The target was a peptidylprolyl isomerase from land plants (Embryophyta).

Target sequence: MGVEKQVIRPGNGPQPRPGQKVTVHCTGYGKNGDLSQKFWSTKDPGQQPFEFTIGKGSVIKGWDEGVLGMQLGEVARLRCSPDYAYGPSGFPAWGIQPNSVLDFEIEVLSAK

Starting nanobody (VHH), numbered sequentially rather than by an antibody scheme: EVQLVESGGGLVQAGGSLRLSCVASGILVKEHVMAWYRQPPGNERDWVATILGGNLYYADSVKGRFTVSRDNAKNTLYLQMNSLEPEDTATYYCWDVAARIWGQGTLVTVSS

Folding the sequences together gives this model.
């Protein structure tokens, strides 16, 4: 499956609907093919929560589909196959190699 | 439908400068992770730069010479290229990371 979700902390709010602006904290793993290696986090110094419009293809499929299934306040780890992440292009800015499986630990902060 | 249209390429002498533009439609560049790639003649596409929110990332070969920026009001991504060298000769492409959409490209030729 393209994205698999493991709930870390259940939410208690509604799920986002396509077209809403969602704000998340996120920590990404999978640097150099190693799912224990962080490549980026919104919690790193100088970073801030990430805002995107959900369901519009503005983010990778793993986020678009995975976060649609998450409630407000939920924390989950999303495992994204390459096709649901950065695919054959990878993401050189973060050292993500072509065809990498990635994990994202995501907290849904708001949806409006 | 997402479309990316690059412009600003041309012939320039070594040491010169050019500014490339990428006008987007169907998406808001401020909401998407955008990148520049280039394809030298007879070679594969190489990553040049990425803009992710307020974060800018550059390939080592262009650091200090190239600057990526955007104008949200014009929905346009820019690549300012300074101190150009013949090895910068390539077709430059704008890339929407999530949508996996390339523009048509704009040719930059740097003469010695």
């Amino acid at each position: 499956m393209g994205v698999e979700k493991q709930v870390i902390r259940p939410g208690n709010g509604p799920q986002p609907r396509p077209g809403q602006k969602v704000t998340v904290h996120c920590t990404g793993y999978g640097k150099n093919g190693d799912l224990s290696q962080k490549f980026w986090s919104t919690k790193d110094p100088g970073q801030q929560p990430f805002e995107f419009t959900i369901g519009k293809g503005s983010v990778i499929k793993g986020w678009d589909e995975g976060v649609l299934g998450m409630q407000l306040g939920e924390v989950a780890r999303l495992r994204c196959s390459p096709d649901y992440a950065y695919g054959p292009s990878g993401f050189p800015a973060w050292g993500i190699q072509p065809n990498s499986v990635l994990d994202f630990e995501i907290e849904v902060l708001s949806a409006k | 439908e997402v479309q990316l249209v690059e412009s600003g390429g041309g012939l320039v002498q070594a040491g010169g400068s050019l500014r490339l533009s990428c006008v987007a439609s169907g998406i808001l560049v401020k909401e998407h992770v955008m990148a520049w790639y280039r394809q030298p003649p007879g070679n594969e596409r190489d990553w040049v730069a990425t803009i992710l929110g307020g974060n800018l990332y550059y390939a080592d070969s262009v650091k200090g010479r190239f600057t990526v920026s955007r104008d949200n009001a014009k929905n346009t991504l820019y690549l300012q290229m300074n101190s150009l060298e013949p090895e910068d000769t390539a077709t430059y492409y704008c890339w929407d990371v999530a949508a996996r959409i390339w523009g048509q490209g704009t040719l930059v030729t740097v003469s010695s």

All structures and binding effects described here came from computation, not from measurement.

Once p.Leu52Pro was introduced into the binder's CDR2, the predicted interaction with the target weakened greatly. Leu52 had rested against target Phe91 and Trp94, whereas the mutant could not be placed reliably on the target. Proline probably removed a hydrophobic contact while also constraining the backbone. The starting design remained the reference.

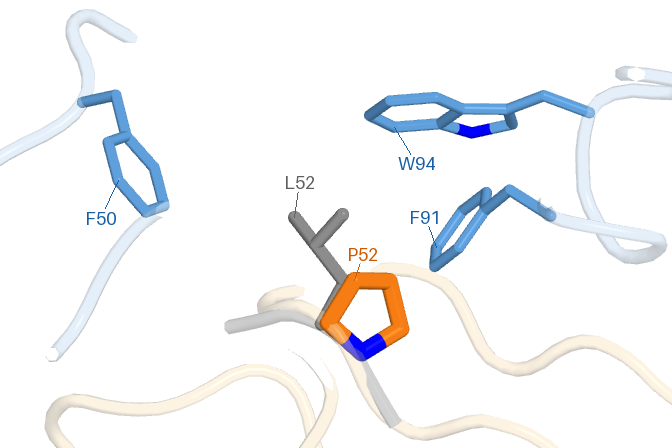
The p.Leu52Pro mutant laid onto the earlier design's pose, with the old side chain gray, the new one orange, and target Phe50, Phe91 and Trp94 blue. Only one of the repeated predictions is pictured each time, with dashes for its possible hydrogen bonds; the text counts only contacts that most of the models share.

The computed verdict on p.Gly54Arg, also in CDR2, was greatly improved binding. Gly54 had made no consistent contact, and the arginine only grazed target Gln48, too little to explain so large a gain. This mutant became the reference.

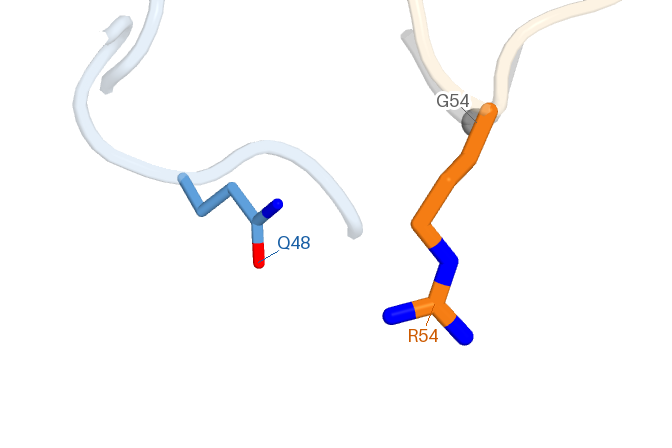
The p.Gly54Arg change beside target Gln48.

In CDR1, p.His32Tyr was expected to weaken the complex severely. His32 had lain against target Ser58, but no dependable binding arrangement emerged with tyrosine. The larger ring may have fitted poorly beside this target loop, and the change was dropped.

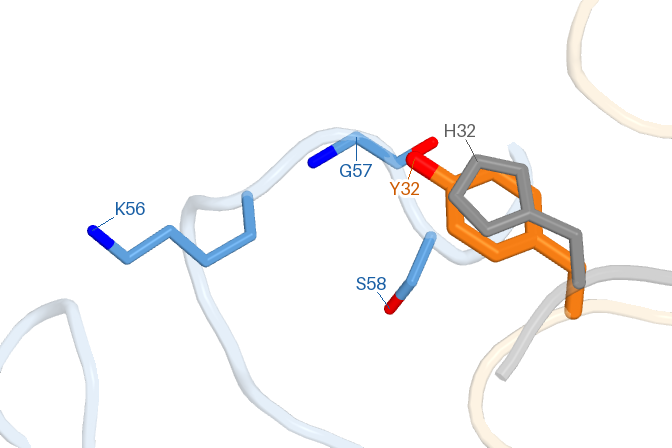
The p.His32Tyr change with target Lys56, Gly57 and Ser58.

Judged against the reference, p.Arg100Tyr in CDR3 conferred sharply diminished predicted binding. Arg100 had hydrogen-bonded to the backbone of target Pro82, Asp83 and Ala85 and pressed against Asp83; the mutant's placement was uncertain. Arginine can donate hydrogen bonds to several carbonyl oxygens at once, which tyrosine presumably could not reproduce. Arg100 stayed.

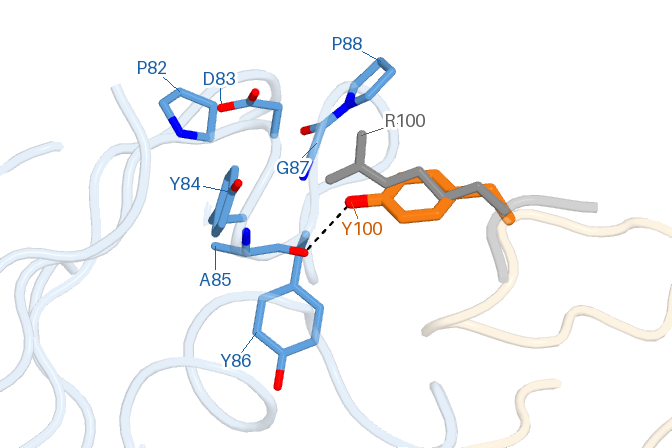
The p.Arg100Tyr change with the target segment from Pro82 to Pro88.

Modelled binding deteriorated after p.Asn55Asp in CDR2. Asn55 had formed a hydrogen bond with target Gln47, which aspartate merely brushed. Replacing the amide with a carboxylate removed a hydrogen-bond donor, and a new contact between binder Leu52 and target Phe50 apparently did not compensate. Asparagine was retained.

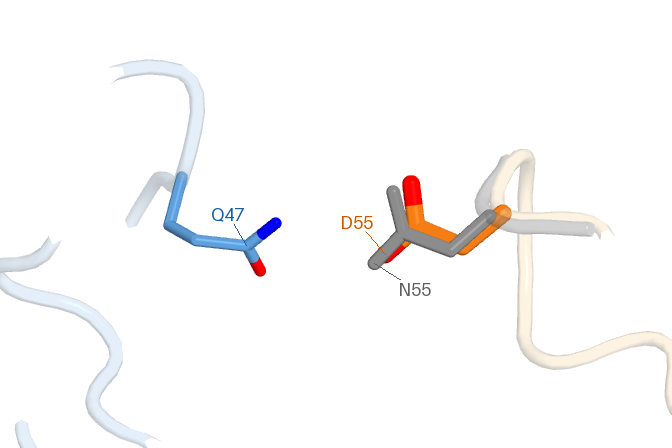
The p.Asn55Asp change beside target Gln47.

Once p.Thr50Val was made in CDR2, the computed interaction weakened markedly. Thr50 had touched target Phe91 and Ala93, but valine kept only Phe91, and binder Val33 and Leu52 both lost that ring. Leu52 gained target Phe50, binder Asn55 moved its hydrogen bond from target Gln47 to the Gln48 backbone, and the backbone of binder Glu31 bonded to target Ser58. Since valine and threonine are similar in size, the hydroxyl may have helped to seat the interface. The change was discarded.

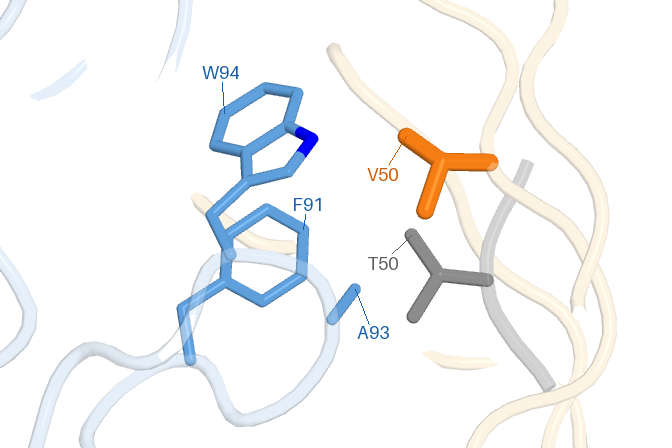
The p.Thr50Val change with target Phe91, Ala93 and Trp94.

The verdict on p.His32Thr was reduced predicted binding. Unlike histidine, threonine made no lasting contact with the target, and binder Ala98 also lost touch with target Ser58. Taken with the tyrosine result, this suggested that histidine's size and shape suited the site. The reference kept His32.

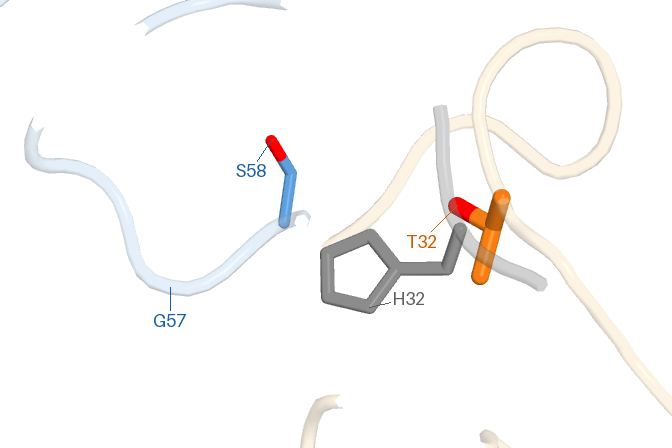
The p.His32Thr change with target Gly57 and Ser58.

The change p.Leu52Gly was expected to weaken the complex greatly. Without the side chain that had met target Phe91 and Trp94, the mutant had no trustworthy bound position. Flexible glycine and rigid proline had fared alike, which pointed to the loss of leucine's hydrophobic bulk as a shared cause. Leu52 was kept.

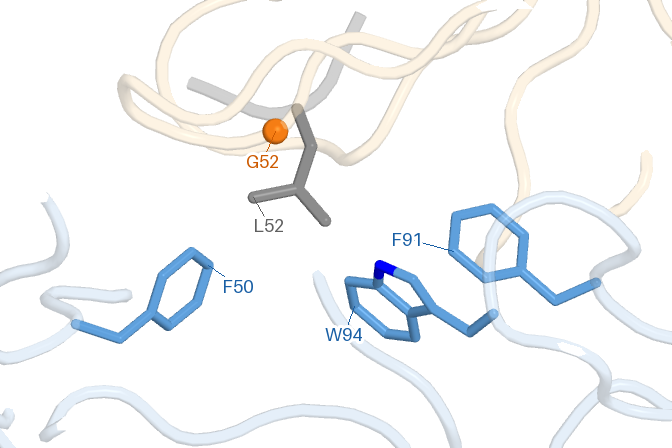
The p.Leu52Gly change with target Phe50, Phe91 and Trp94.

Compared with the reference, p.Ala98Ser in CDR3 conferred much poorer modelled binding. Serine preserved alanine's contacts with target Ser58 and Val59 and even added a hydrogen bond to the Ser58 backbone, so the contacts did not explain the loss. Burying a hydroxyl may have cost more than the bond repaid. The mutant was set aside.

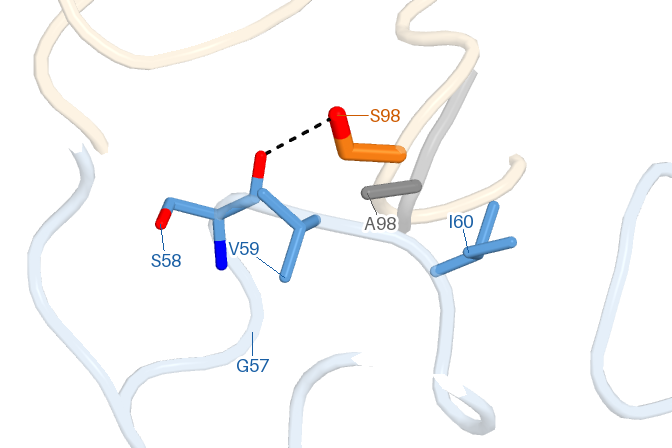
The p.Ala98Ser change with target Gly57, Ser58, Val59 and Ile60.

Predicted binding improved after p.Ala99Lys in CDR3. Ala99 had scarcely reached target Gly57, while lysine lay against it and hydrogen-bonded to the backbone of target Lys56. Binder Arg100 exchanged its packing against target Asp83 for a salt bridge, and binder Trp95 lost contact with target Ser89. Lysine's length probably helped by bringing a donor within reach of the target backbone. The change joined p.Gly54Arg in the reference.

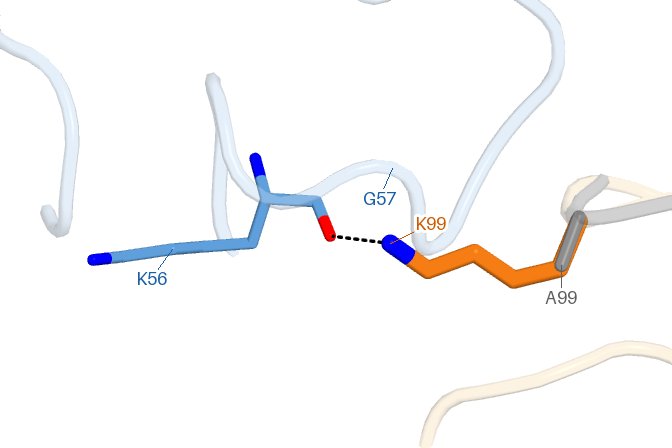
The p.Ala99Lys change with target Lys56 and Gly57.

Once p.Thr50Val was introduced into this new reference, the modelled interaction again weakened greatly. Valine kept target Phe91 but lost Ala93, and binder Val33 and Leu52 again parted from Phe91. Binder Glu31 also lost a salt bridge to target Lys21. New packing of binder Leu52 against target Trp40 and Phe50, and of binder Asn55 against target Gln47, did not rescue the mutant. The repeated pattern implicated the fit around target Phe91 and Ala93, and Thr50 stayed.

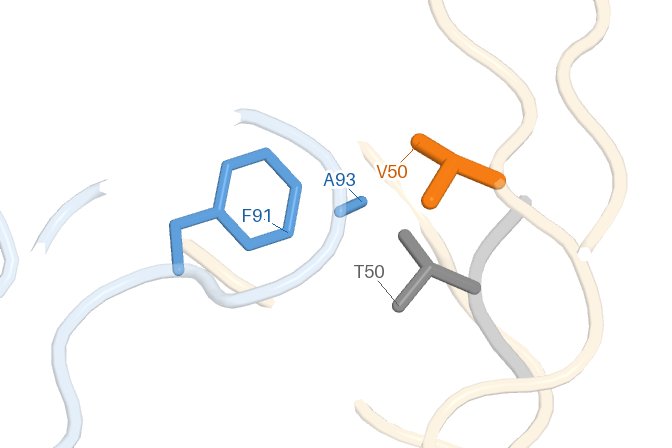
The p.Thr50Val change with target Phe91 and Ala93.

Back in CDR3, p.Ala98Leu was expected to weaken the complex substantially. Leucine retained target Ser58 and Val59 and reached Ile60, while binder Trp95 regained target Ser89. However, binder Lys99 lost its hold on target Lys56 and Gly57, and the bridge from binder Glu31 to target Lys21 disappeared. The added bulk may have displaced the neighbouring lysine. The change was not kept.

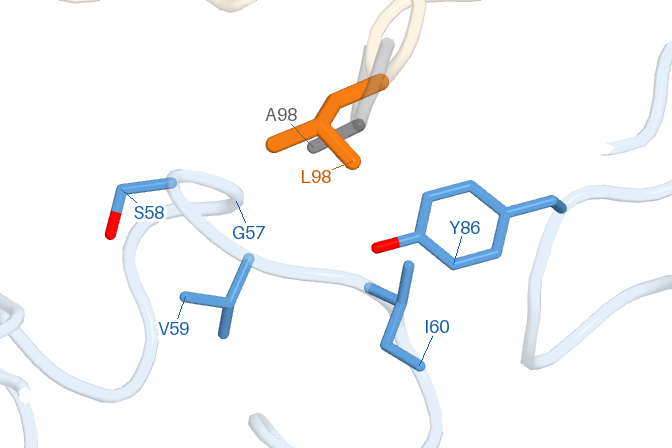
The p.Ala98Leu change with target Gly57, Ser58, Val59, Ile60 and Tyr86.

Judged against the reference, p.Ala98Gln conferred far weaker computed binding. Alanine had fitted against target Ser58 and Val59, but glutamine yielded no reliable model of the complex. Together, serine, leucine and glutamine suggested that this position needed to be both small and nonpolar. Ala98 remained.

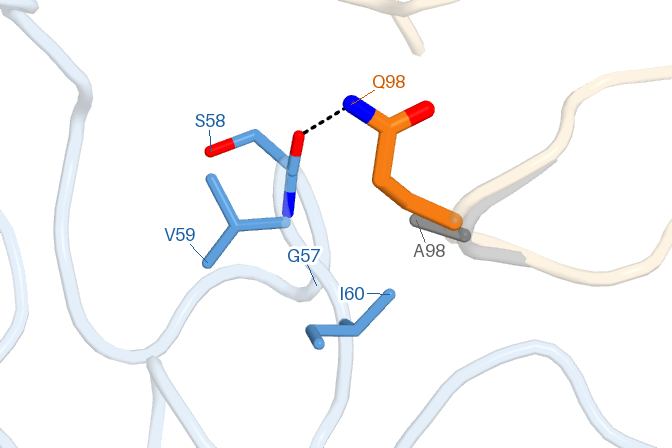
The p.Ala98Gln change with the target loop from Gly57 to Ile60.

Binding was predicted to improve after p.Gly53Lys in CDR2. Glycine had made no stable contact, whereas lysine leaned on target Phe50 and hydrogen-bonded to the backbone of target Glu51. Its hydrocarbon stem and amino tip plausibly suited an aromatic ring beside an accessible carbonyl. The gain came despite loss of the salt bridge between binder Glu31 and target Lys21. This mutant, also carrying Arg54 and Lys99, became the reference.

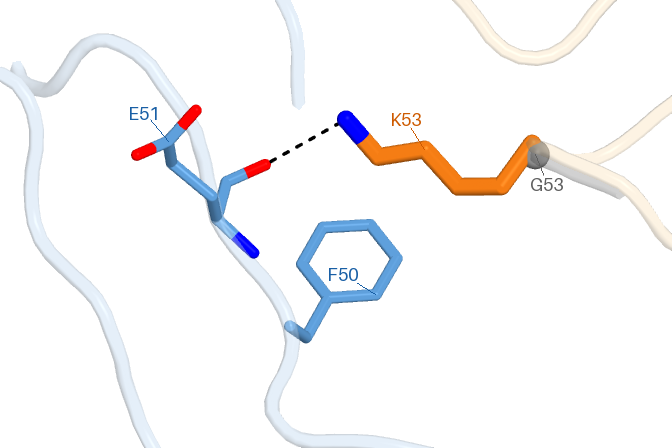
The p.Gly53Lys change with target Phe50 and Glu51.

Once p.Lys53Tyr was introduced, the predicted interaction weakened sharply. Tyrosine still touched target Phe50 but lacked the hydrogen bond to the Glu51 backbone. Packing alone therefore seemed insufficient, and the rigid ring may also have been harder to accommodate. Lys53 was retained.

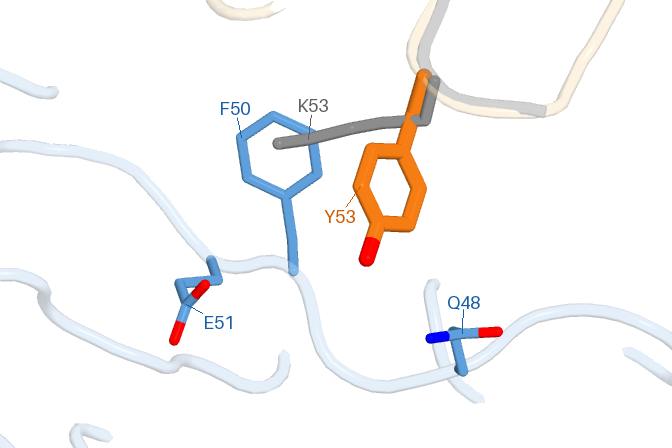
The p.Lys53Tyr change with target Gln48, Phe50 and Glu51.

The computed verdict on p.Arg54His was essentially unchanged binding. In the reference, Arg54 had by then formed a hydrogen bond with target Gln48, which histidine only skimmed. That bond thus appeared to matter little, and the earlier gain may have owed more to replacing glycine than to arginine itself. The reference kept Arg54.

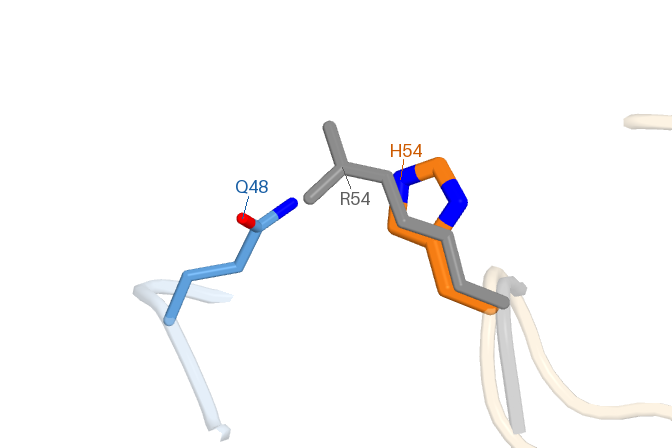
The p.Arg54His change beside target Gln48.

The best design overall combined p.Gly53Lys, p.Gly54Arg and p.Ala99Lys. It was predicted to bind far better than the starting nanobody, and its interface was modelled with confidence.

Final sequence: EVQLVESGGGLVQAGGSLRLSCVASGILVKEHVMAWYRQPPGNERDWVATILKRNLYYADSVKGRFTVSRDNAKNTLYLQMNSLEPEDTATYYCWDVAKRIWGQGTLVTVSS

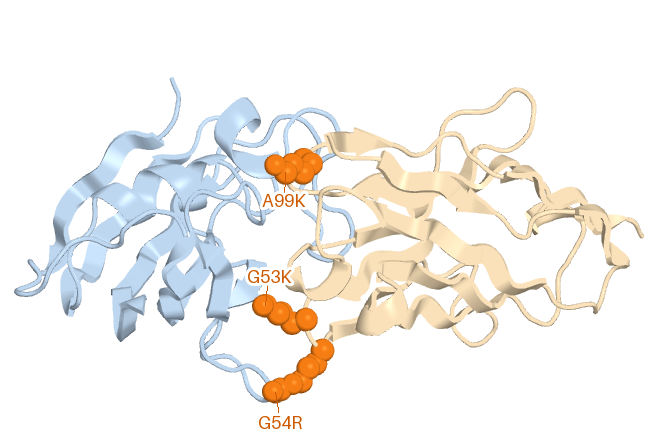
The whole final complex, with the target pale blue, the binder pale orange, and the side chains that differ from the start as orange spheres.

The predictions favored a binder that covered the target's surface from Tyr86 to Trp94 with largely hydrophobic side chains. Binder Val33, Thr50, Leu52 and Val97 gathered around target Phe91, with Val97 also meeting Tyr86. Binder Trp47 covered target Pro92 and Ala93, and binder Tyr57 engaged target Ala93 and Trp94. Of these binder positions only 50 and 52 were varied, and they favored threonine's hydroxyl and leucine's bulk, respectively. Against the target loop around Ser58, the preferred binder residues were histidine at 32 and small, nonpolar alanine at 98.

Around this core, the predictions favored long, basic side chains that hydrogen-bonded to the target backbone: binder Lys53 to target Glu51, Lys99 to target Lys56, and Arg100 to target Pro82, Asp83 and Ala85. Binder position 55 preferred an amide to an acid beside target Gln47, while 54 accepted arginine or histidine. The changes to avoid were proline or glycine at 52, valine at 50, threonine at 32, tyrosine at 32, 53 or 100, and larger or more polar residues at 98, even when they added a contact.